# Side-chain replacements in a minibinder against hydrogenase 3 maturation protease

The target was hydrogenase 3 maturation protease from the Asgard group.

Target sequence: MSVSSSDSGFTEEFINAIDVFLKNATRLAIIGVGNEDNGDDAVGLYVLTLLQDANLPNWVTNFYCERVPEHFLGKFRRLEPDRIIILDAADMKEVPGAIAIFPKEAVSSGFHLSTHTLSLTMLEEFLKPVVPDLITIYVGIQPKEMYFDTPLSKECKDAAKEFAELLIERILLAKKR

Starting binder sequence: MFLFLDSERFLLRLSFLAEFLPPETRRRFREKEAAHARAVAAGDEERARRLRYEMTELVFGPQ

Folding the sequences together gives this model.
């Protein structure tokens, strides 16, 4: 049973969602968005820094986009990823640090999780014709407070560490060679 | 604590997310959802677990 050890609160179903998304992936782009000046709005960027420190395999590329993912369109086109993970703060009306996964369809159909979603749906529409098998998911972490010039909350920092550890583990298992 | 990490709440979330799927994919999801309810009622945990994986795959996986 995949939900078990290491004090992880992730269920088998959550882990399965990551695993099915990674199945047969050949080029994964992990995109961090947010604003480092606004407290927990930086949580997606913090996850990305943890992933960058992990020396992930070369089929994974991290994009530290901050507030301007549209400035990276040329890089995305040259990469031609078949999988995209978008990391962001998301107001889900949950406790701070709660983590959820959303399919692109939920976000692109007008279900808005943050102020960054419109730029990201345009990216997906731009890439889909050249990468028809592209699958995009959004990973949102519930912020506590997003005040200017405040640090990440403990809840968001802890959630980011737990998710980064899980994601690294599943990425490495998906491409065992 | 991560509230979305228990199976019942994850399934409720999945069912909500299914409303955003393309119509044919959503129809397949709802068929599996009904089959899952029957498997749970019958105590067929092995089938129920397999159906949960298949429902997850329709939402997050490759076609």
């Amino acid at each position: 049973m995949s939900v078990s050890s290491s004090d992880s609160g992730f269920t088998e179903e959550f882990i399965n969602a990551i695993d099915v998304f990674l199945k047969n992936a050949t080029r994964l782009a992990i995109i961090g968005v947010g604003n480092e000046d606004n407290g927990d709005d930086a949580v997606g960027l913090y996850v990305l820094t943890l992933l960058q420190d992990a020396n992930l395999p070369n089929w994974v590329t991290n994009f530290y986009c901050e507030r301007v993912p549209e400035h990276f369109l040329g890089k995305f086109r040259r990469l031609e990823p078949d999988r995209i993970i978008i990391l962001d703060a998301a107001d889900m009306k949950e406790v701070p640090g709660a983590i959820a996964i959303f399919p692109k369809e939920a976000v692109s159909s007008g279900f808005h999780l943050s102020t960054h979603t419109l730029s990201l749906t345009m990216l997906e529409e731009f890439l889909k014709p050249v990468v028809p098998d592209l699958i995009t998911i959004y990973v949102g972490i519930q912020p506590k407070e997003m005040y200017f010039d405040t640090p990440l909350s403990k809840e968001c920092k802890d959630a980011a560490k737990e998710f980064a550890e899980l994601l690294i583990e599943r990425i490495l298992l998906a491409k065992k060679r | 604590m991560f509230l979305f990490l228990d199976s019942e709440r994850f399934l409720l979330r999945l069912s909500f997310l299914a409303e955003f799927l393309p119509p044919e994919t959503r129809r397949r999801f709802r068929e599996k959802e009904a089959a899952h309810a029957r498997a749970v009622a019958a105590g067929d945990e092995e089938r129920a677990r397999r159906l949960r994986y298949e429902m997850t795959e329709l939402v997050f996986g490759p076609q």

Nothing here was measured; every structure and outcome is a prediction.

## L to S at position 5, Y to F at position 53

In the starting binder, the first parent, loop residue L5 grazed target T11, and Y53 in helix 3 rested against target N16 and V20. The candidate was predicted to bind far less strongly than the parent. It could not be placed reliably on the target, and this pairing alone could not show which replacement was responsible.

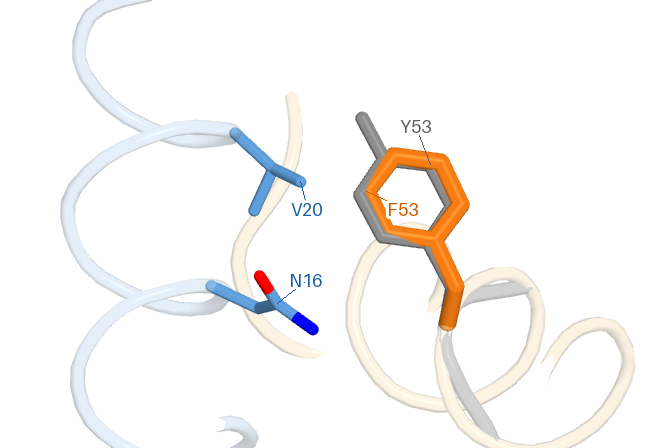
Y to F at position 53, overlaid on the parent's pose, with the old side chain gray, the new one orange, and target N16 and V20 blue. Here and below, any dashes link polar atoms that lie close in one sampled model; a bond that most other predictions lack is treated as absent in the text.

## F to L at position 16

Binder F16, in helix 1, lay against target F111. After the replacement, predicted affinity was about the same, so the parent stayed. Leucine found no lasting partner, while binder R13 gained a salt bridge to target E94 and binder R52 packed against target E13. The aromatic contact seemed dispensable, or was offset by these gains.

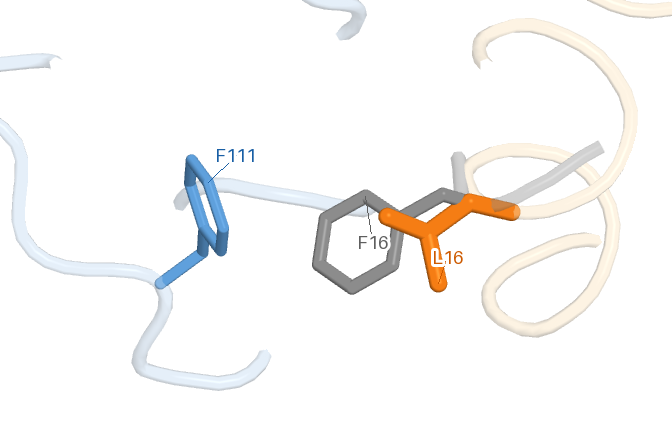
F to L at position 16, with target F111.

## L to G at position 5

Binder L5 had only slight contact with target T11. This candidate was computed to bind about as strongly as the parent and was not kept. Glycine still brushed T11, and binder R13 paired with target E94. The leucine side chain apparently contributed little.

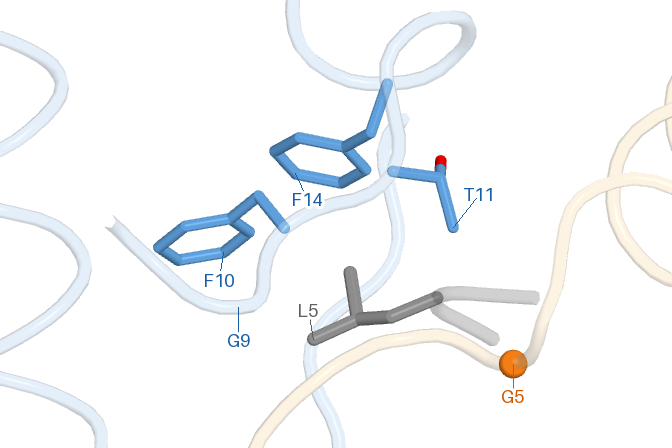
L to G at position 5, with target G9, F10, T11 and F14.

## F to L at position 10, Y to E at position 53

Binder F10, in helix 1, covered target E13 and F14, while binder Y53 met target N16 and V20. The prediction was a far poorer binder, and it was dropped. No dependable binding mode emerged. Losing two aromatic rings, or putting a charge beside target V20, could have been responsible.

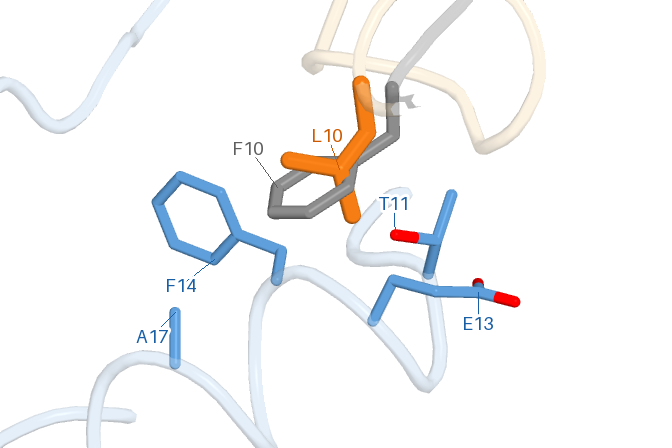
F to L at position 10, with target T11, E13, F14 and A17.

## L to V at position 17, G to H at position 61

Binder L17, in helix 1, touched target P103; loop residue G61 skimmed target V20, F21 and I135. The computed verdict was essentially unchanged binding, and the parent stayed. Valine reached target P103 and A106, and histidine leaned on target V20, K23 and I135. However, binder F20 lost A106 and binder P62 lost I135, suggesting that packing was largely redistributed.

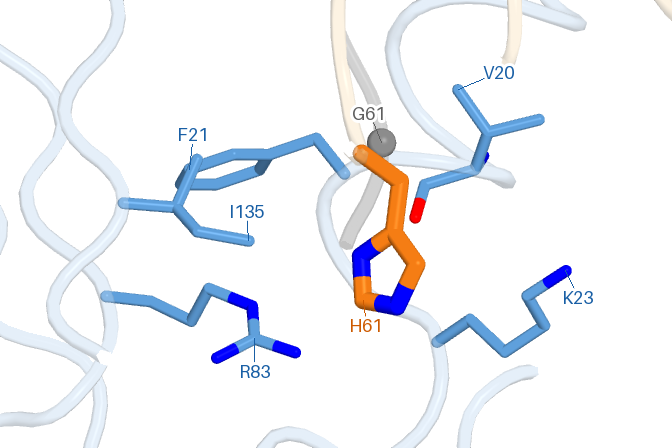
G to H at position 61, with target V20, F21, K23, R83 and I135.

## L to S at position 5

Serine alone now replaced the binder leucine that grazed target T11. The candidate was predicted to bind far less strongly and was discarded. Again no reliable pose appeared, so serine could account for the first candidate's result without implicating position 53. Since glycine was tolerated, the contacts did not explain this loss.

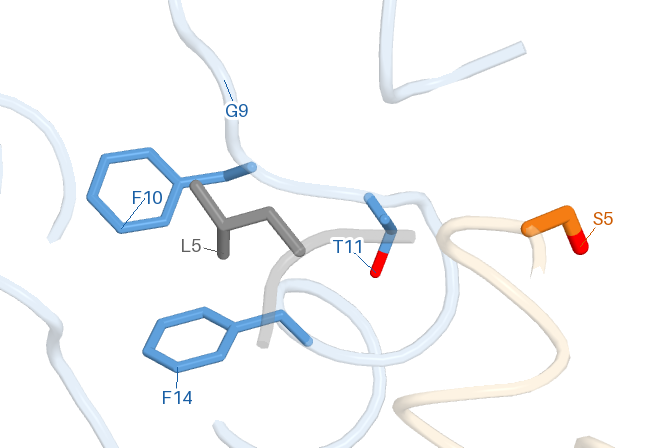
L to S at position 5, overlaid on the parent's pose, with target G9, F10, T11 and F14.

## T to I at position 56

Binder T56, in helix 3, sat against target N16 and A17. After the replacement, predicted affinity was higher, and this candidate became the parent. Isoleucine kept both contacts and added target E13 and V20, while binder R13 bridged to target E94. Exchanging a hydroxyl for a larger hydrocarbon branch probably filled the space along the target helix better.

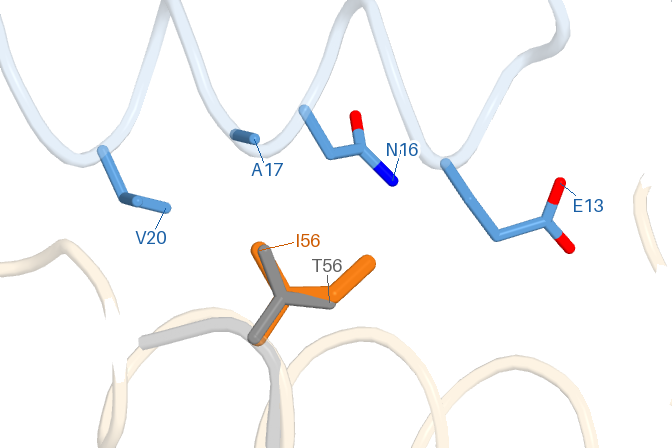
T to I at position 56, with target E13, N16, A17 and V20.

## S to R at position 7, I to Y at position 56

Binder S7, in helix 1, hydrogen-bonded to target E13, and binder I56 spanned target E13, N16, A17 and V20. This candidate was modelled as binding much more weakly and was dropped. Arginine formed a salt bridge and tyrosine a hydrogen bond with E13, but tyrosine lost A17, and binder R49 lost its bridge to target E12. The ring may have been too bulky, although neither replacement was tested alone.

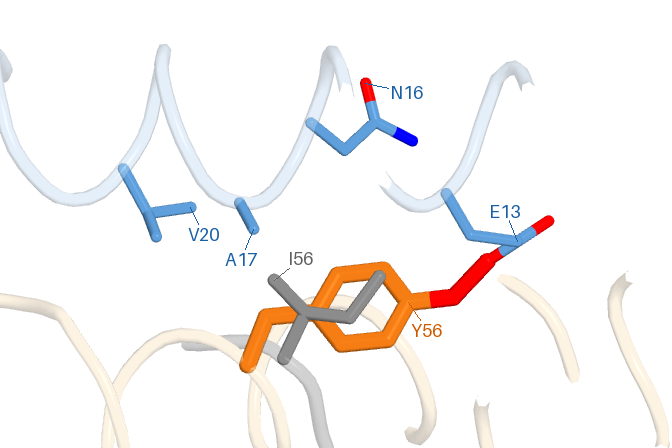
I to Y at position 56, with target E13, N16, A17 and V20.

## L to M at position 5, F to Y at position 60

In this parent, L5 contacted target G9 and F10, while F60 in helix 3 nestled among target A17, I101, F102 and P103. The pair gave a better predicted binder, and both replacements were carried forward. Methionine only brushed target G9 and T11. Tyrosine kept A17 and I101 and hydrogen-bonded to the I101 backbone, a plausible source of the gain, though its effect was not isolated.

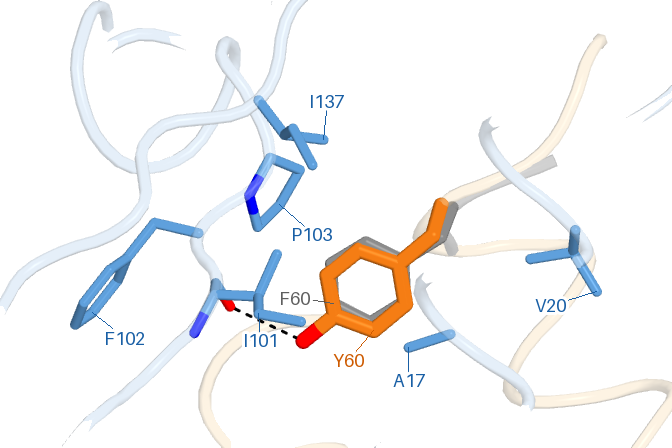
F to Y at position 60, with target A17, V20, I101, F102, P103 and I137.

## F to T at position 4, L to Y at position 21

Of these binder loop residues, F4 lay on target I99 and L21 had no consistent partner. The computed verdict was greatly reduced binding, so neither replacement was kept. Tyrosine reached target P103 and hydrogen-bonded to target E105, but threonine left I99 and merely skimmed target G9 and F10. Lost hydrophobic cover on the target strand may have outweighed the additions.

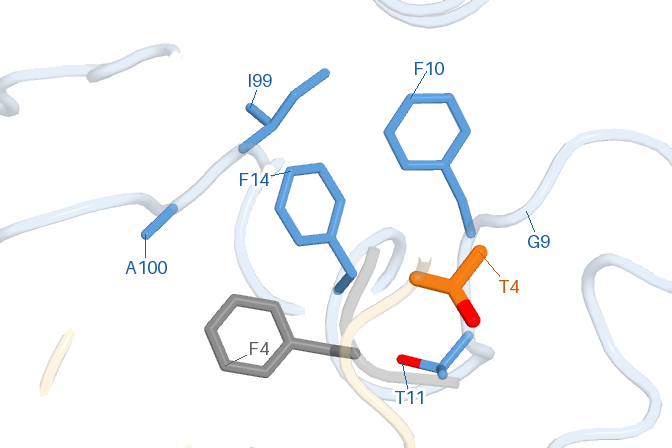
F to T at position 4, with target G9, F10, T11, F14, I99 and A100.

## F to I at position 2

Binder F2, in the N-terminal loop, by now only grazed target G97. The candidate was predicted to bind about as strongly as the parent, which stayed. Isoleucine made similarly faint contact with target A98, consistent with a peripheral position.

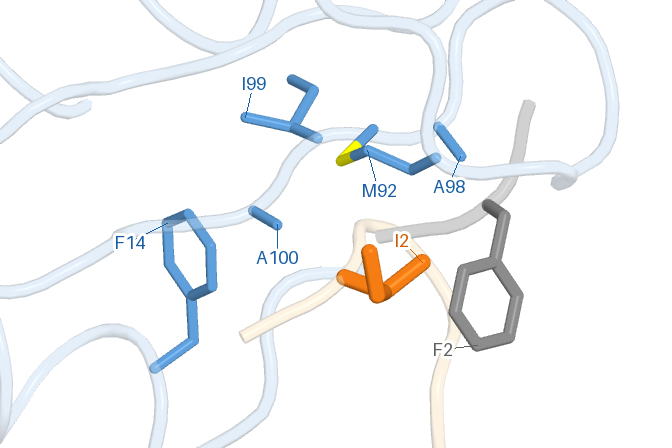
F to I at position 2, with the parent overlaid on the new pose near target F14, M92, A98, I99 and A100.

## F to Y at positions 2 and 10

Binder F2 brushed target G97, whereas binder F10 packed against target E13 and F14. After both gained a hydroxyl, predicted affinity was far lower, and the candidate was dropped. It had no trustworthy pose. Burying a polar group at position 10 might have been costly, but position 2 could not be excluded.

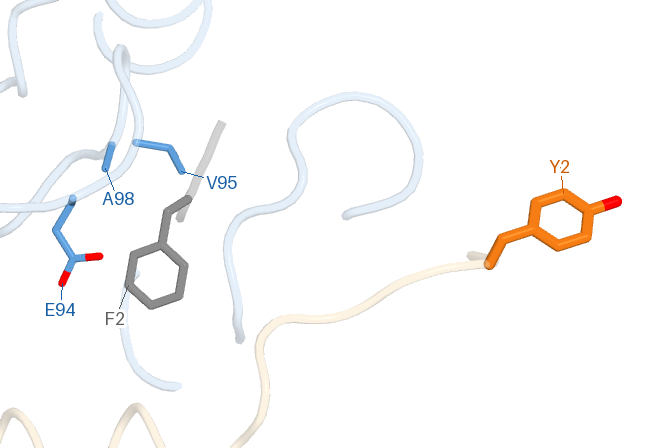
F to Y at position 2, overlaid on the parent's pose, with target E94, V95 and A98.

## R to F at position 13, F to Y at position 16

In binder helix 1, R13 formed a salt bridge with target E94, and F16 touched target F111. The result was expected to be a better binder and became the parent. The new phenylalanine covered target A100 and F102, while tyrosine scarcely reached F111, which binder F20 also lost. Nonpolar packing on the strand was perhaps worth more than the salt bridge, though the two replacements were not separated.

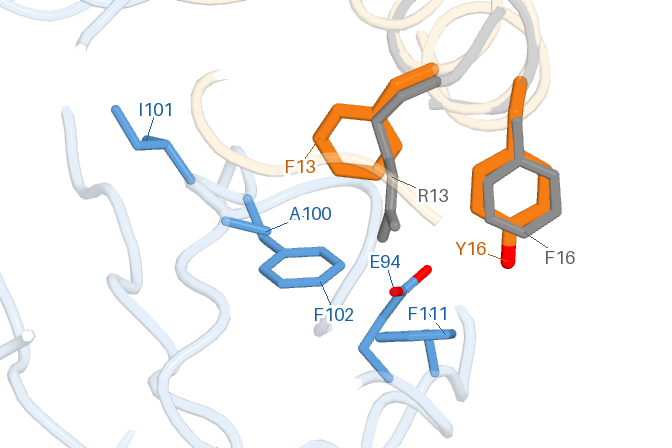
R to F at position 13 and F to Y at position 16, with target E94, A100, I101, F102 and F111.

## L to P at position 3, S to T at position 7

Binder loop residue L3 rested on target I99, and binder S7 hydrogen-bonded to target E13. The computed verdict was improved binding, and both replacements were kept. Proline settled against target G97 and A98, while threonine retained the hydrogen bond and added packing against E13. A stiffer loop, the extra methyl group, or both could have helped.

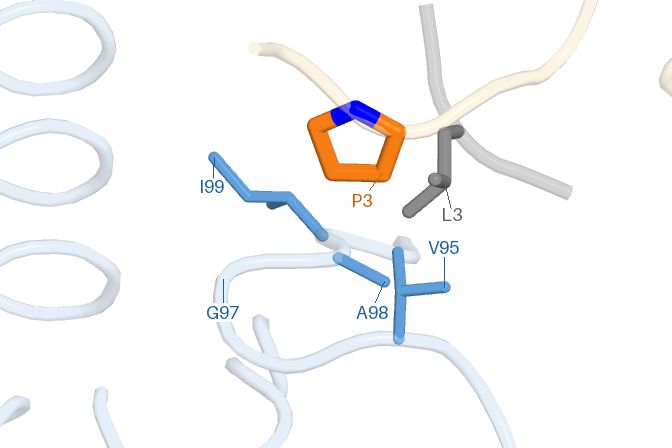
L to P at position 3, with target V95, G97, A98 and I99.

## R to Q at position 52, I to V at position 56

In binder helix 3, R52 packed against target E13 and formed a salt bridge with it; I56 reached target E13, N16, A17 and V20. The candidate was predicted to bind less strongly and was set aside. Glutamine offered E13 only a hydrogen bond, and valine fell short of V20. Either the lost charge or the shorter reach could explain the decline.

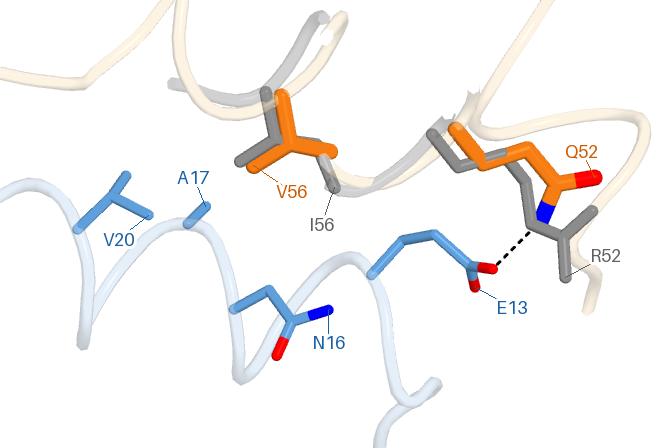
R to Q at position 52 and I to V at position 56, with target E13, N16, A17 and V20.

## P to A at position 3

Binder P3 lay against target G97 and A98. After the replacement, predicted affinity was lower, so proline stayed. Yet alanine touched target F10, F14 and I99 and made a backbone hydrogen bond with I99, while binder F2 gained target M92 and A100. These contacts did not explain the decline; proline's restriction of the loop may have mattered more.

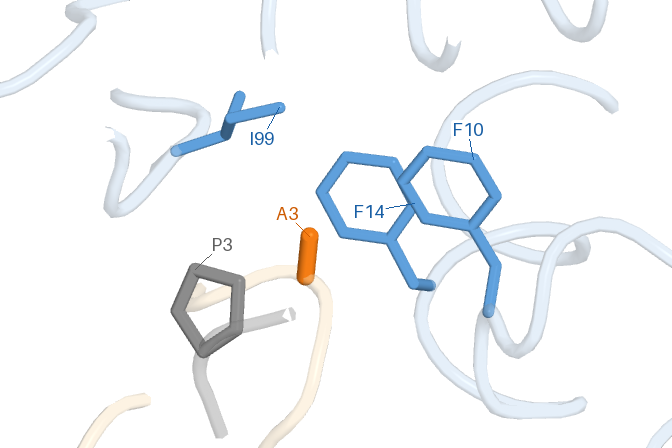
P to A at position 3, with the parent overlaid on the new pose near target F10, F14 and I99.

## R to W at positions 49 and 52

These arginines in binder helix 3 formed salt bridges with target E12 and E13, respectively. This candidate was computed to bind far more weakly and was rejected. Binder W49 hardly reached E12, W52 lay against target E13 and N16, and binder I56 lost E13. The acidic patch probably needed positive charge, which tryptophan could not supply.

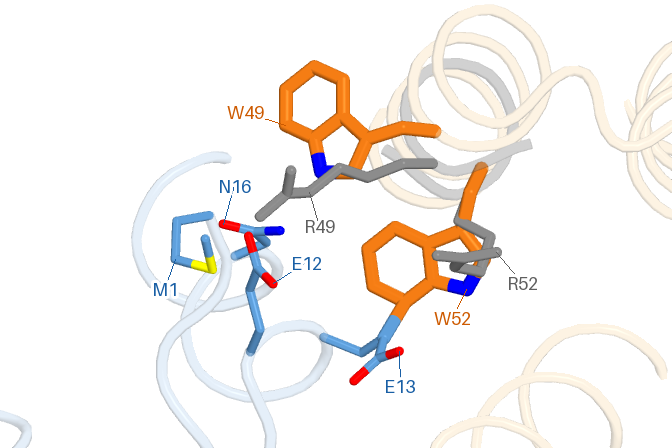
R to W at positions 49 and 52, with target M1, E12, E13 and N16.

## P to N at position 22, I to M at position 56

Binder loop residue P22 skimmed target E105, and binder I56 contacted target E13, N16, A17 and V20. The prediction was a much poorer binder, leaving the parent in place. Asparagine held no stable contact, and methionine missed V20. A looser loop or a poorer fit of the flexible, unbranched methionine could have contributed.

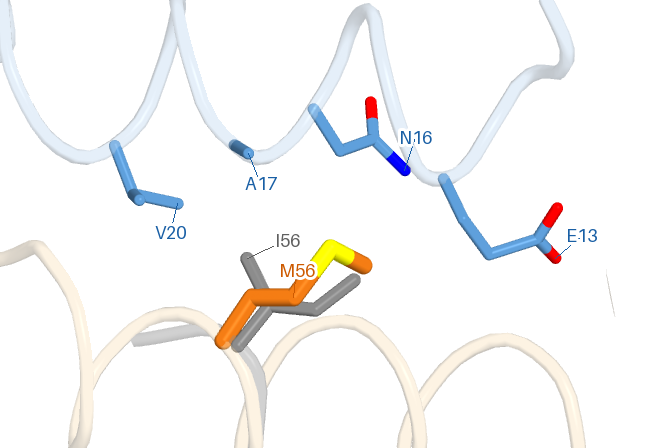
I to M at position 56, with target E13, N16, A17 and V20.

## The final design

The best design was the candidate that introduced P3 and T7, also carrying M5, F13, Y16, I56 and Y60. It was predicted to bind far better than the starting binder, with a confidently modelled interface.

Final binder sequence: MFPFMDTERFLLFLSYLAEFLPPETRRRFREKEAAHARAVAAGDEERARRLRYEMIELVYGPQ

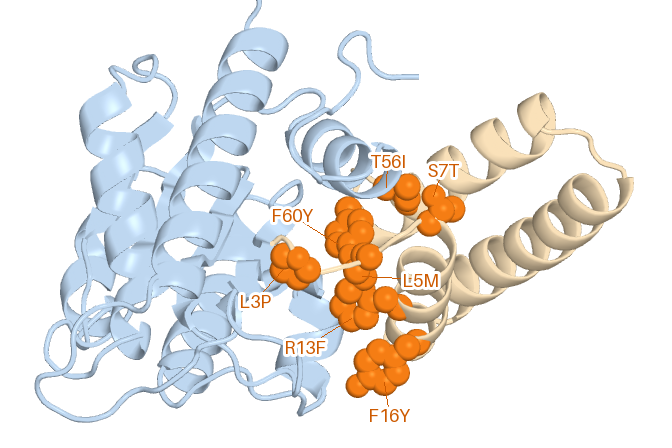
The final complex, with the target pale blue, the binder pale orange, and side chains differing from the start as orange spheres.

## What this target wants from a binder

Along the target helix, the predictions favored binder arginines at 49 and 52 facing target E12 and E13, with T7 hydrogen-bonding to E13. Isoleucine at 56, reaching target V20, was the only gain traced to a single replacement. Binder F10 and Y53 supplied aromatic packing, and binder E57 paired with target K23.

Along the target's G97 to P103 strand, the favored designs had proline at 3, phenylalanine at 13 and a tyrosine at 60 bonded to the target backbone. Binder L17, V59 and F20 extended the nonpolar cover to target P103 and the helix beyond, while binder R9 paired with target E94.

The predictions argued against serine at binder position 5 and alanine at 3. Less certainly, because the replacements came in pairs, they disfavored removing the arginines at 49 and 52, changing F4 or F10, and putting tyrosine, valine or methionine at 56. Extra contacts alone did not guarantee better predicted binding.